Biochemist: The target is a Rho-GAP domain-containing protein from Schistosoma: MILFIIFIIIDNYSLNSEKWSLEVLTGALKLFFRELKEPLITFKIYPEVDQLLGDNDIAPDLKVIRMRELINSMPVPHINTSRIFFHHLYRVMQLSSINQMHSYNLAIVFGPSLIWPEVESVAYRALKSVQVPCIEYLLTHVEEIFGPVTPPPVIS

The starting minibinder is: MSEELRKIFESYQADAEKDFDEALKEVQKNHPEVKNLDDAKELSKSGEISEEDKQAMLQMAIAILLAMITYAIVLRASR

Structural biologist: All structures here are computed, and every change in binding is a prediction rather than a measurement.

Biochemist: What does Y12F+L65Y+A72K do?

Structural biologist: Binder Tyr12 meets target Arg91 and Leu95, Leu65 meets target Ile10, Leu25 and Leu29, and Ala72 touches target Leu22. The predicted effect is positive, making this the running best. Phe12 gives up a hydrogen bond to the target's Arg91 backbone but adds Val92 and Pro152, and Tyr65 lies against target Ile9, Leu25 and Ala28. Lys72 hydrogen-bonds to the backbone of target Ser17 and Trp20. Any of these could contribute.

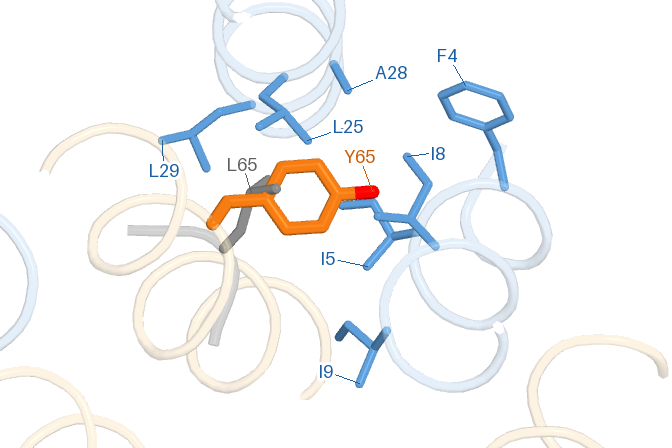
L65Y near target Ile9, Leu25, Ala28 and Leu29, with the old side chain gray, the new one orange and target residues blue. Dashes in these pictures mark polar contacts in a single prediction; the discussion ignores those that don't recur across predictions.

Biochemist: And D21N+Q59T?

Structural biologist: Binder Asp21 has no lasting target contact, while Gln59 hydrogen-bonds to target Thr81 and touches Ile84. The predicted effect is negative. Asn21 stays free, and Thr59 keeps the bond but loses Ile84, which may matter in this setting.

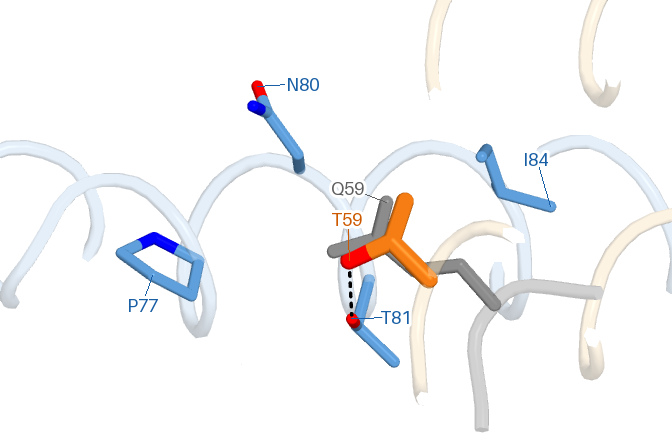
Q59T beside target Pro77, Thr81 and Ile84.

Biochemist: What about Q59T+I62V?

Structural biologist: Alongside Gln59, this shortens binder Ile62, which rests on target Phe33, Ile84 and Phe85. Again the predicted effect is negative. Thr59 still bonds to target Thr81, and Val62 touches Phe33 and Thr81, but neither reaches Ile84. Packing may be thinner here.

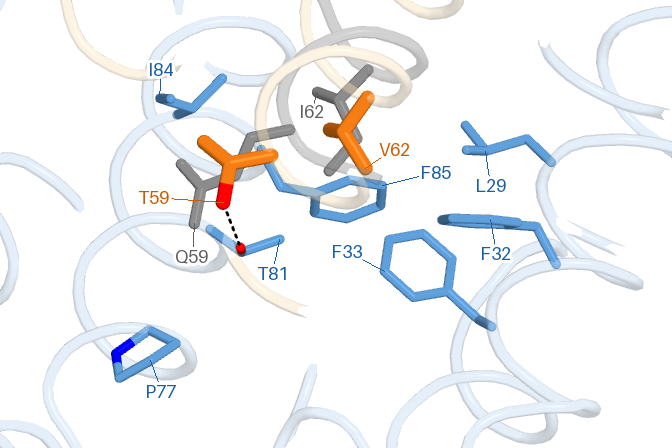
I62V and Q59T among target Phe33, Thr81, Ile84 and Phe85.

Biochemist: How does F12M+Y65F fare?

Structural biologist: Binder Phe12 sits among target Arg91, Val92, Leu95 and Pro152, and Tyr65 against target Ile9, Leu25 and Ala28. The pair has a negative predicted effect. Phe65 gains hydrophobic neighbors, but Met12 holds no stable contact, so I suspect the lost ring at 12.

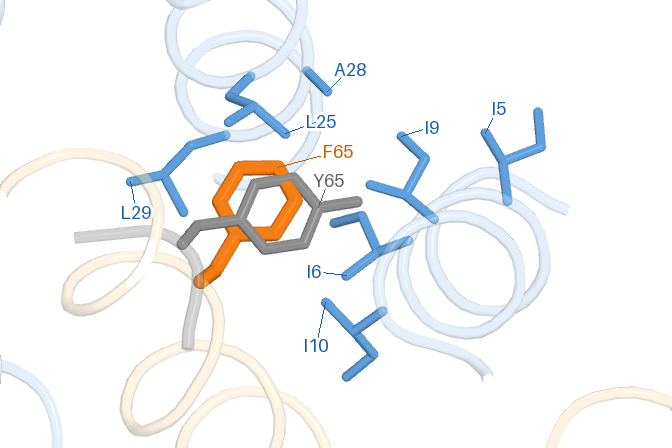
Y65F near target Ile6, Ile9, Leu25 and Leu29.

Biochemist: And F9Y+F12W+K41R?

Structural biologist: Besides Phe12, this replaces binder Phe9, which grazes target Leu15, and Lys41, which lies on target Phe7. The predicted effect comes out negative. Arg41 keeps its partner and Tyr9 has none. Trp12 loses target Pro152, while binder Ile8 leaves target Pro153 and Ile155, suggesting that the larger ring unsettles this corner.

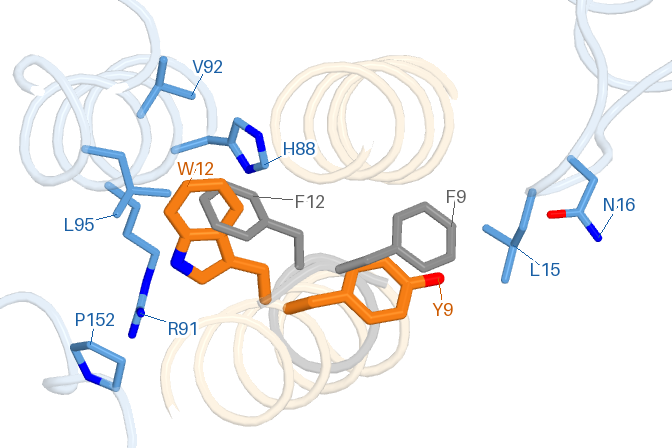
F12W and F9Y with target Leu15, Arg91, Leu95 and Pro152.

Biochemist: What happens with E4W+E51V+I62Y?

Structural biologist: Binder Glu4 skims target Ile155 and Ser156, Glu51 bonds to the backbone of target Lys37, and Ile62 adjoins target Phe33, Ile84 and Phe85. The predicted effect is strongly negative, with no reliable docking. Tyrosine could crowd position 62, but there are no contacts to check.

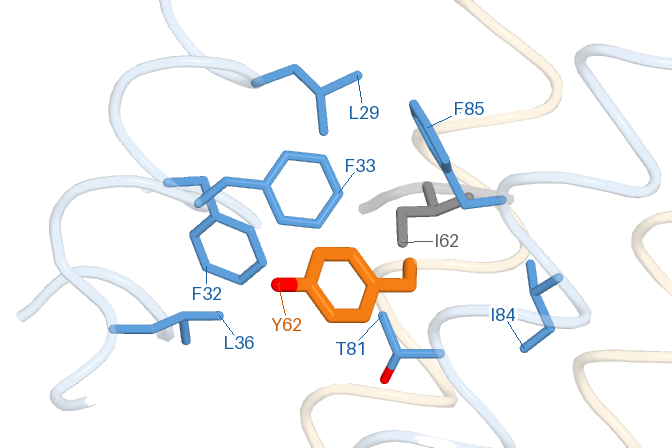
I62Y among target Phe33, Ile84 and Phe85.

Biochemist: What about L37V+Y65R?

Structural biologist: Binder Leu37 touches target Ile10, and Tyr65 covers target Ile9, Leu25 and Ala28. Here the predicted effect is large and negative. Val37 keeps its contact, and Arg65 retains target Ile9 and Leu25. Placing a charge on that greasy surface is probably costly.

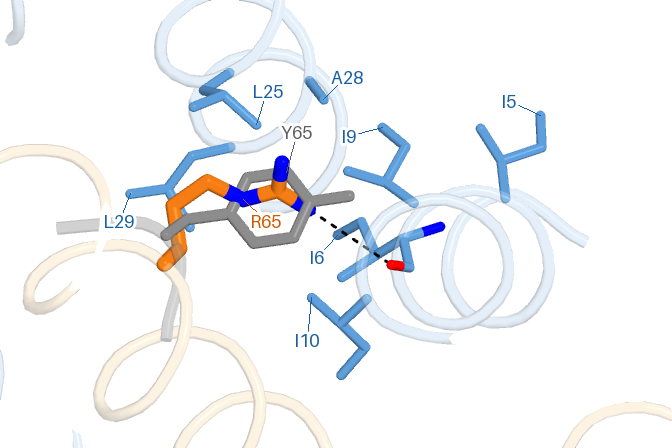
Y65R near target Ile9, Leu25 and Ala28.

Biochemist: And L58F+I62Y+K72L?

Structural biologist: Along with Ile62, this replaces binder Leu58, beside target Phe32, Phe33, Leu36 and Thr81, and Lys72, bonded to target Ser17 and Trp20. The predicted effect is strongly negative, and the binder's placement becomes uncertain. Leucine's side chain cannot make those backbone bonds, and the new rings may be too bulky.

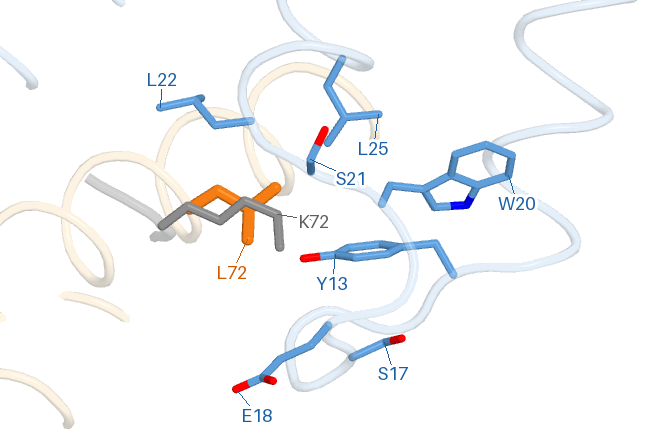
K72L beside target Ser17, Trp20 and Leu22.

Biochemist: What does K45R+I64L+K72Y give?

Structural biologist: Binder Lys45 has no regular partner, Ile64 brushes target Leu15, and Lys72 makes its backbone bonds. A negative effect is predicted. Arg45 gains target Phe4 and Leu64 gains target Ile10, while Tyr72 touches target Ser17 and Leu25 without hydrogen bonding. The added packing apparently fails to compensate.

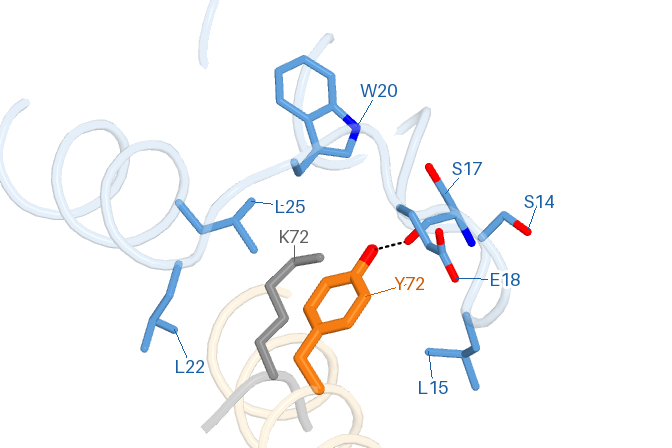
K72Y near target Ser17, Trp20 and Leu25.

Biochemist: How about I8V+L58Q+I64Y?

Structural biologist: Binder Ile8 meets target Leu95, Pro153 and Ile155, Leu58 lies by target Phe32, Phe33 and Leu36, and Ile64 hardly engages. The predicted effect is negative. Val8 keeps its partners and Tyr64 reaches target Ile10 and Tyr13, but Gln58 loses target Phe33, Leu36 and Thr81. A polar amide probably suits that hydrophobic patch poorly.

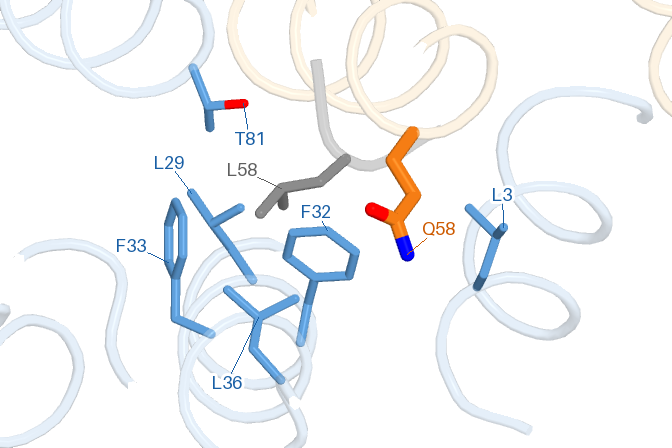
L58Q among target Leu3, Phe32, Phe33 and Leu36.

Biochemist: And K45S+Y71F+K72A?

Structural biologist: Binder Lys45 is free, Tyr71 rests on target Leu15 and Asn16, and Lys72 bonds to target Ser17 and Trp20. The predicted effect is negative and large. Ser45 touches target Phe4, but Phe71 and Ala72 only graze target Tyr13. This end of the helix seems to lose its hold.

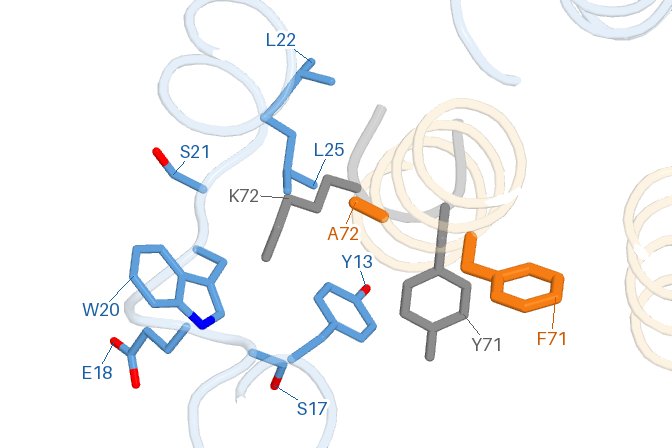
K72A and Y71F near target Tyr13, Ser17 and Trp20.

Biochemist: What of F9M+E51F+K72I?

Structural biologist: Binder Phe9 skims target Leu15, Glu51 bonds to target Lys37, and Lys72 to target Ser17 and Trp20. A strongly negative effect is predicted, without a trustworthy arrangement of the complex. Removing hydrogen-bonding side chains at both 51 and 72 is a plausible cause.

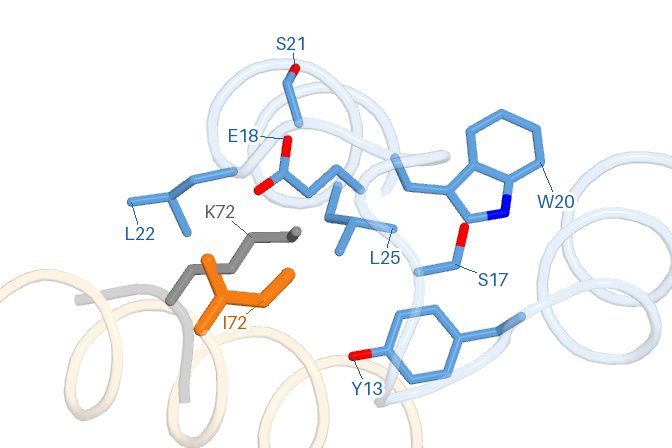
K72I beside target Ser17, Trp20 and Leu22.

Biochemist: And L66N+T70N+A77V?

Structural biologist: Binder Leu66 contacts target Leu29, Phe85, His88 and Leu89, Thr70 meets target Val92, and Ala77 meets target Ile98 and Asn99. The predicted effect is about neutral, so the running best stays. Asn66 trades hydrophobic contacts for a hydrogen bond to target His88, Asn70 hardly engages, and Val77 keeps target Ile98. Binder Tyr65 also bonds to target Thr26, so gains may offset losses.

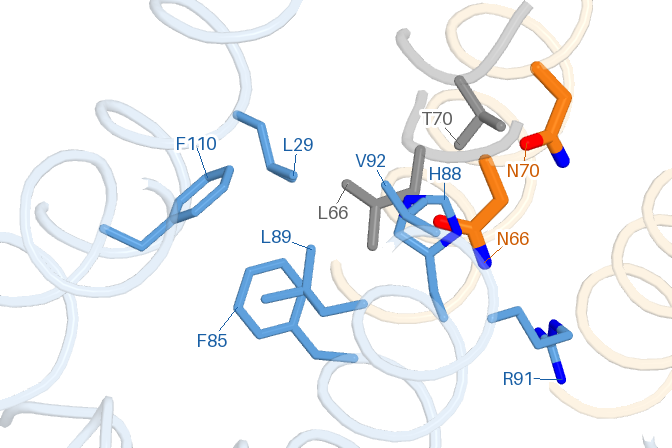
L66N and T70N near target Phe85, His88 and Val92.

Biochemist: What does I62V+Y71E do?

Structural biologist: Binder Ile62 lies against target Phe33, Ile84 and Phe85, and Tyr71 against target Leu15 and Asn16. The predicted effect is positive, and this becomes the running best. Val62 keeps only target Phe33, but Glu71 hydrogen-bonds to target Tyr13, and binder Thr70 to target His88. Those bonds may explain the gain, though neither change is isolated.

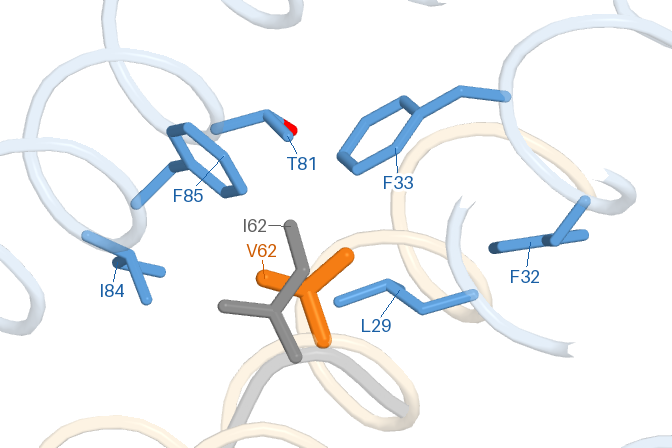
I62V among target Phe33, Ile84 and Phe85.

Biochemist: And F9L+D38E+Q59T?

Structural biologist: Binder Phe9 now lacks a stable contact, Asp38 sits near the like-charged target Asp11, and Gln59 merely touches target Thr81. The predicted effect is strongly positive, giving a new running best. Leu9 stays free and Glu38 still faces the like charge. Thr59 hydrogen-bonds to target Thr81 and the Pro77 backbone, while binder Tyr65 bonds to the backbone of target Leu25. These bonds could help, but Q59T appeared in losing variants earlier, so any benefit seems to depend on its surroundings.

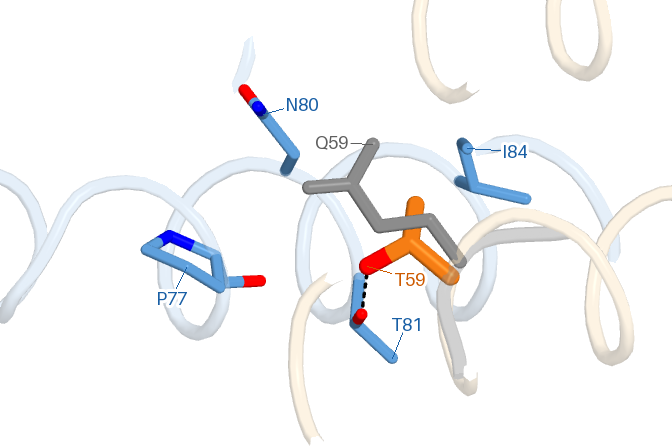
Q59T with target Pro77, Asn80 and Thr81.

Biochemist: What about F12Y+M57G?

Structural biologist: Binder Phe12 nestles among target His88, Arg91, Val92, Leu95 and Pro152, and Met57 touches target Leu3. The predicted effect is strongly negative, with no dependable binding position. The starting design accommodates Tyr12, so I suspect Gly57, which removes a side chain and can destabilize a helix.

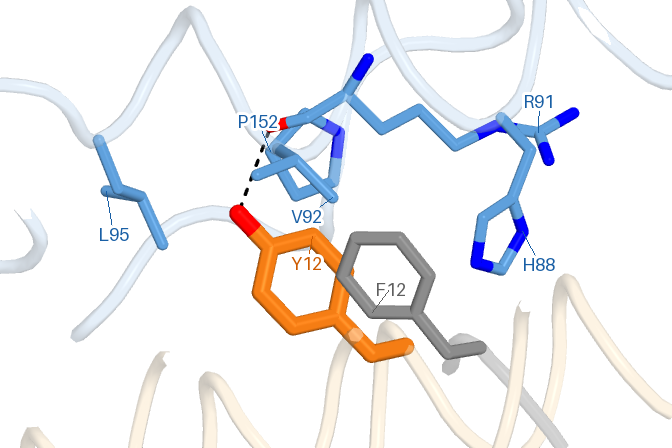
F12Y near target His88, Arg91, Leu95 and Pro152.

Biochemist: And A40H+E51D+A77I?

Structural biologist: Binder Ala40 meets target Phe7, Glu51 meets target Lys37, and Ala77 meets target Ile98. This has a large negative predicted effect, and the docking is unresolved. Bulk replacing the alanines might obstruct close approach, but no contacts confirm that.

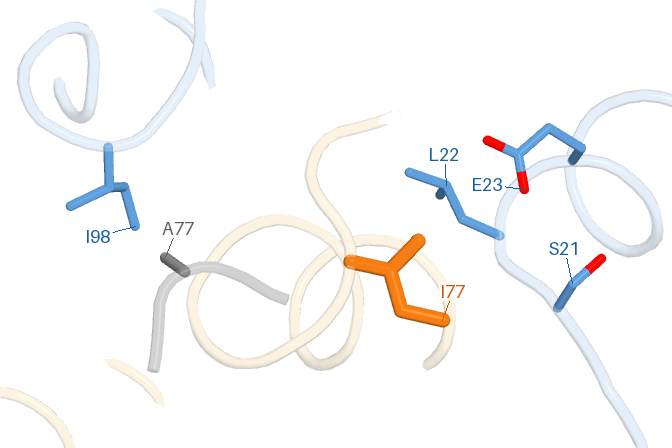
A77I, laid onto the earlier design's pose, near target Leu22 and Ile98.

Biochemist: How does E26N+Y65M+K72V fare?

Structural biologist: Binder Glu26 touches target Val76. Tyr65 spans target Ile6, Ile9, Leu25, Leu29 and Phe32, and both it and Lys72 bond to the target's backbone. The predicted effect is strongly negative. Asn26 only brushes target Asn80, Met65 meets target Ile9, Ala28 and Leu29, and Val72 meets target Leu25. The backbone bonds vanish, which likely contributes.

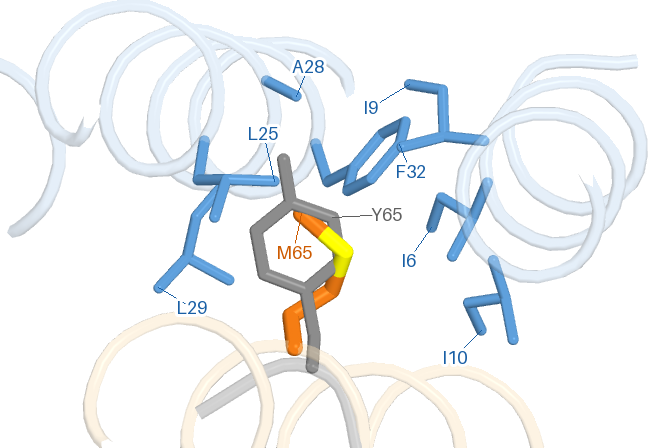
Y65M among target Ile9, Leu25, Ala28 and Leu29.

Biochemist: Which design is best overall?

Structural biologist: The one carrying F9L+Y12F+D38E+Q59T+I62V+L65Y+Y71E+A72K. Its modelled interface is confident, and its predicted binding is far better than at the start: MSEELRKILESFQADAEKDFDEALKEVQKNHPEVKNLEDAKELSKSGEISEEDKQAMLTMAVAIYLAMITEKIVLRASR

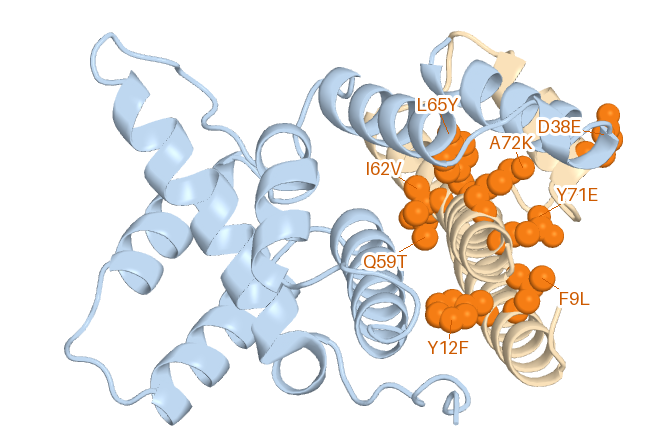
The final complex, with the target pale blue, the binder pale orange and side chains that differ from the start as orange spheres.

Biochemist: So what does this target want from a binder?

Structural biologist: The predictions favor hydrophobic packing with well-placed hydrogen bonds, although the changes always come in groups, so individual roles are inferred. On the binder's first helix, they favor phenylalanine at 12, against target Arg91, Leu95 and Pro152. The second helix covers target Phe7, with a small alanine at 40.

On the third helix, they favor leucine at 58 by target Phe33 and Leu36, a compact aliphatic residue at 62, and tyrosine at 65, which offers a ring and a hydroxyl near target Leu25. Lysine at 72 reaches the backbone of target Ser17 and Trp20, and every variant replacing it fares worse. Glutamate at 71 pairs with target Tyr13, and threonine at 59, in the right setting, with target Pro77 and Thr81.

They disfavor variants with a charge at 65, a polar residue at 58, tyrosine at 62, glycine at 57, added bulk at 40 and 77 together, or a hydrophobic residue at 72.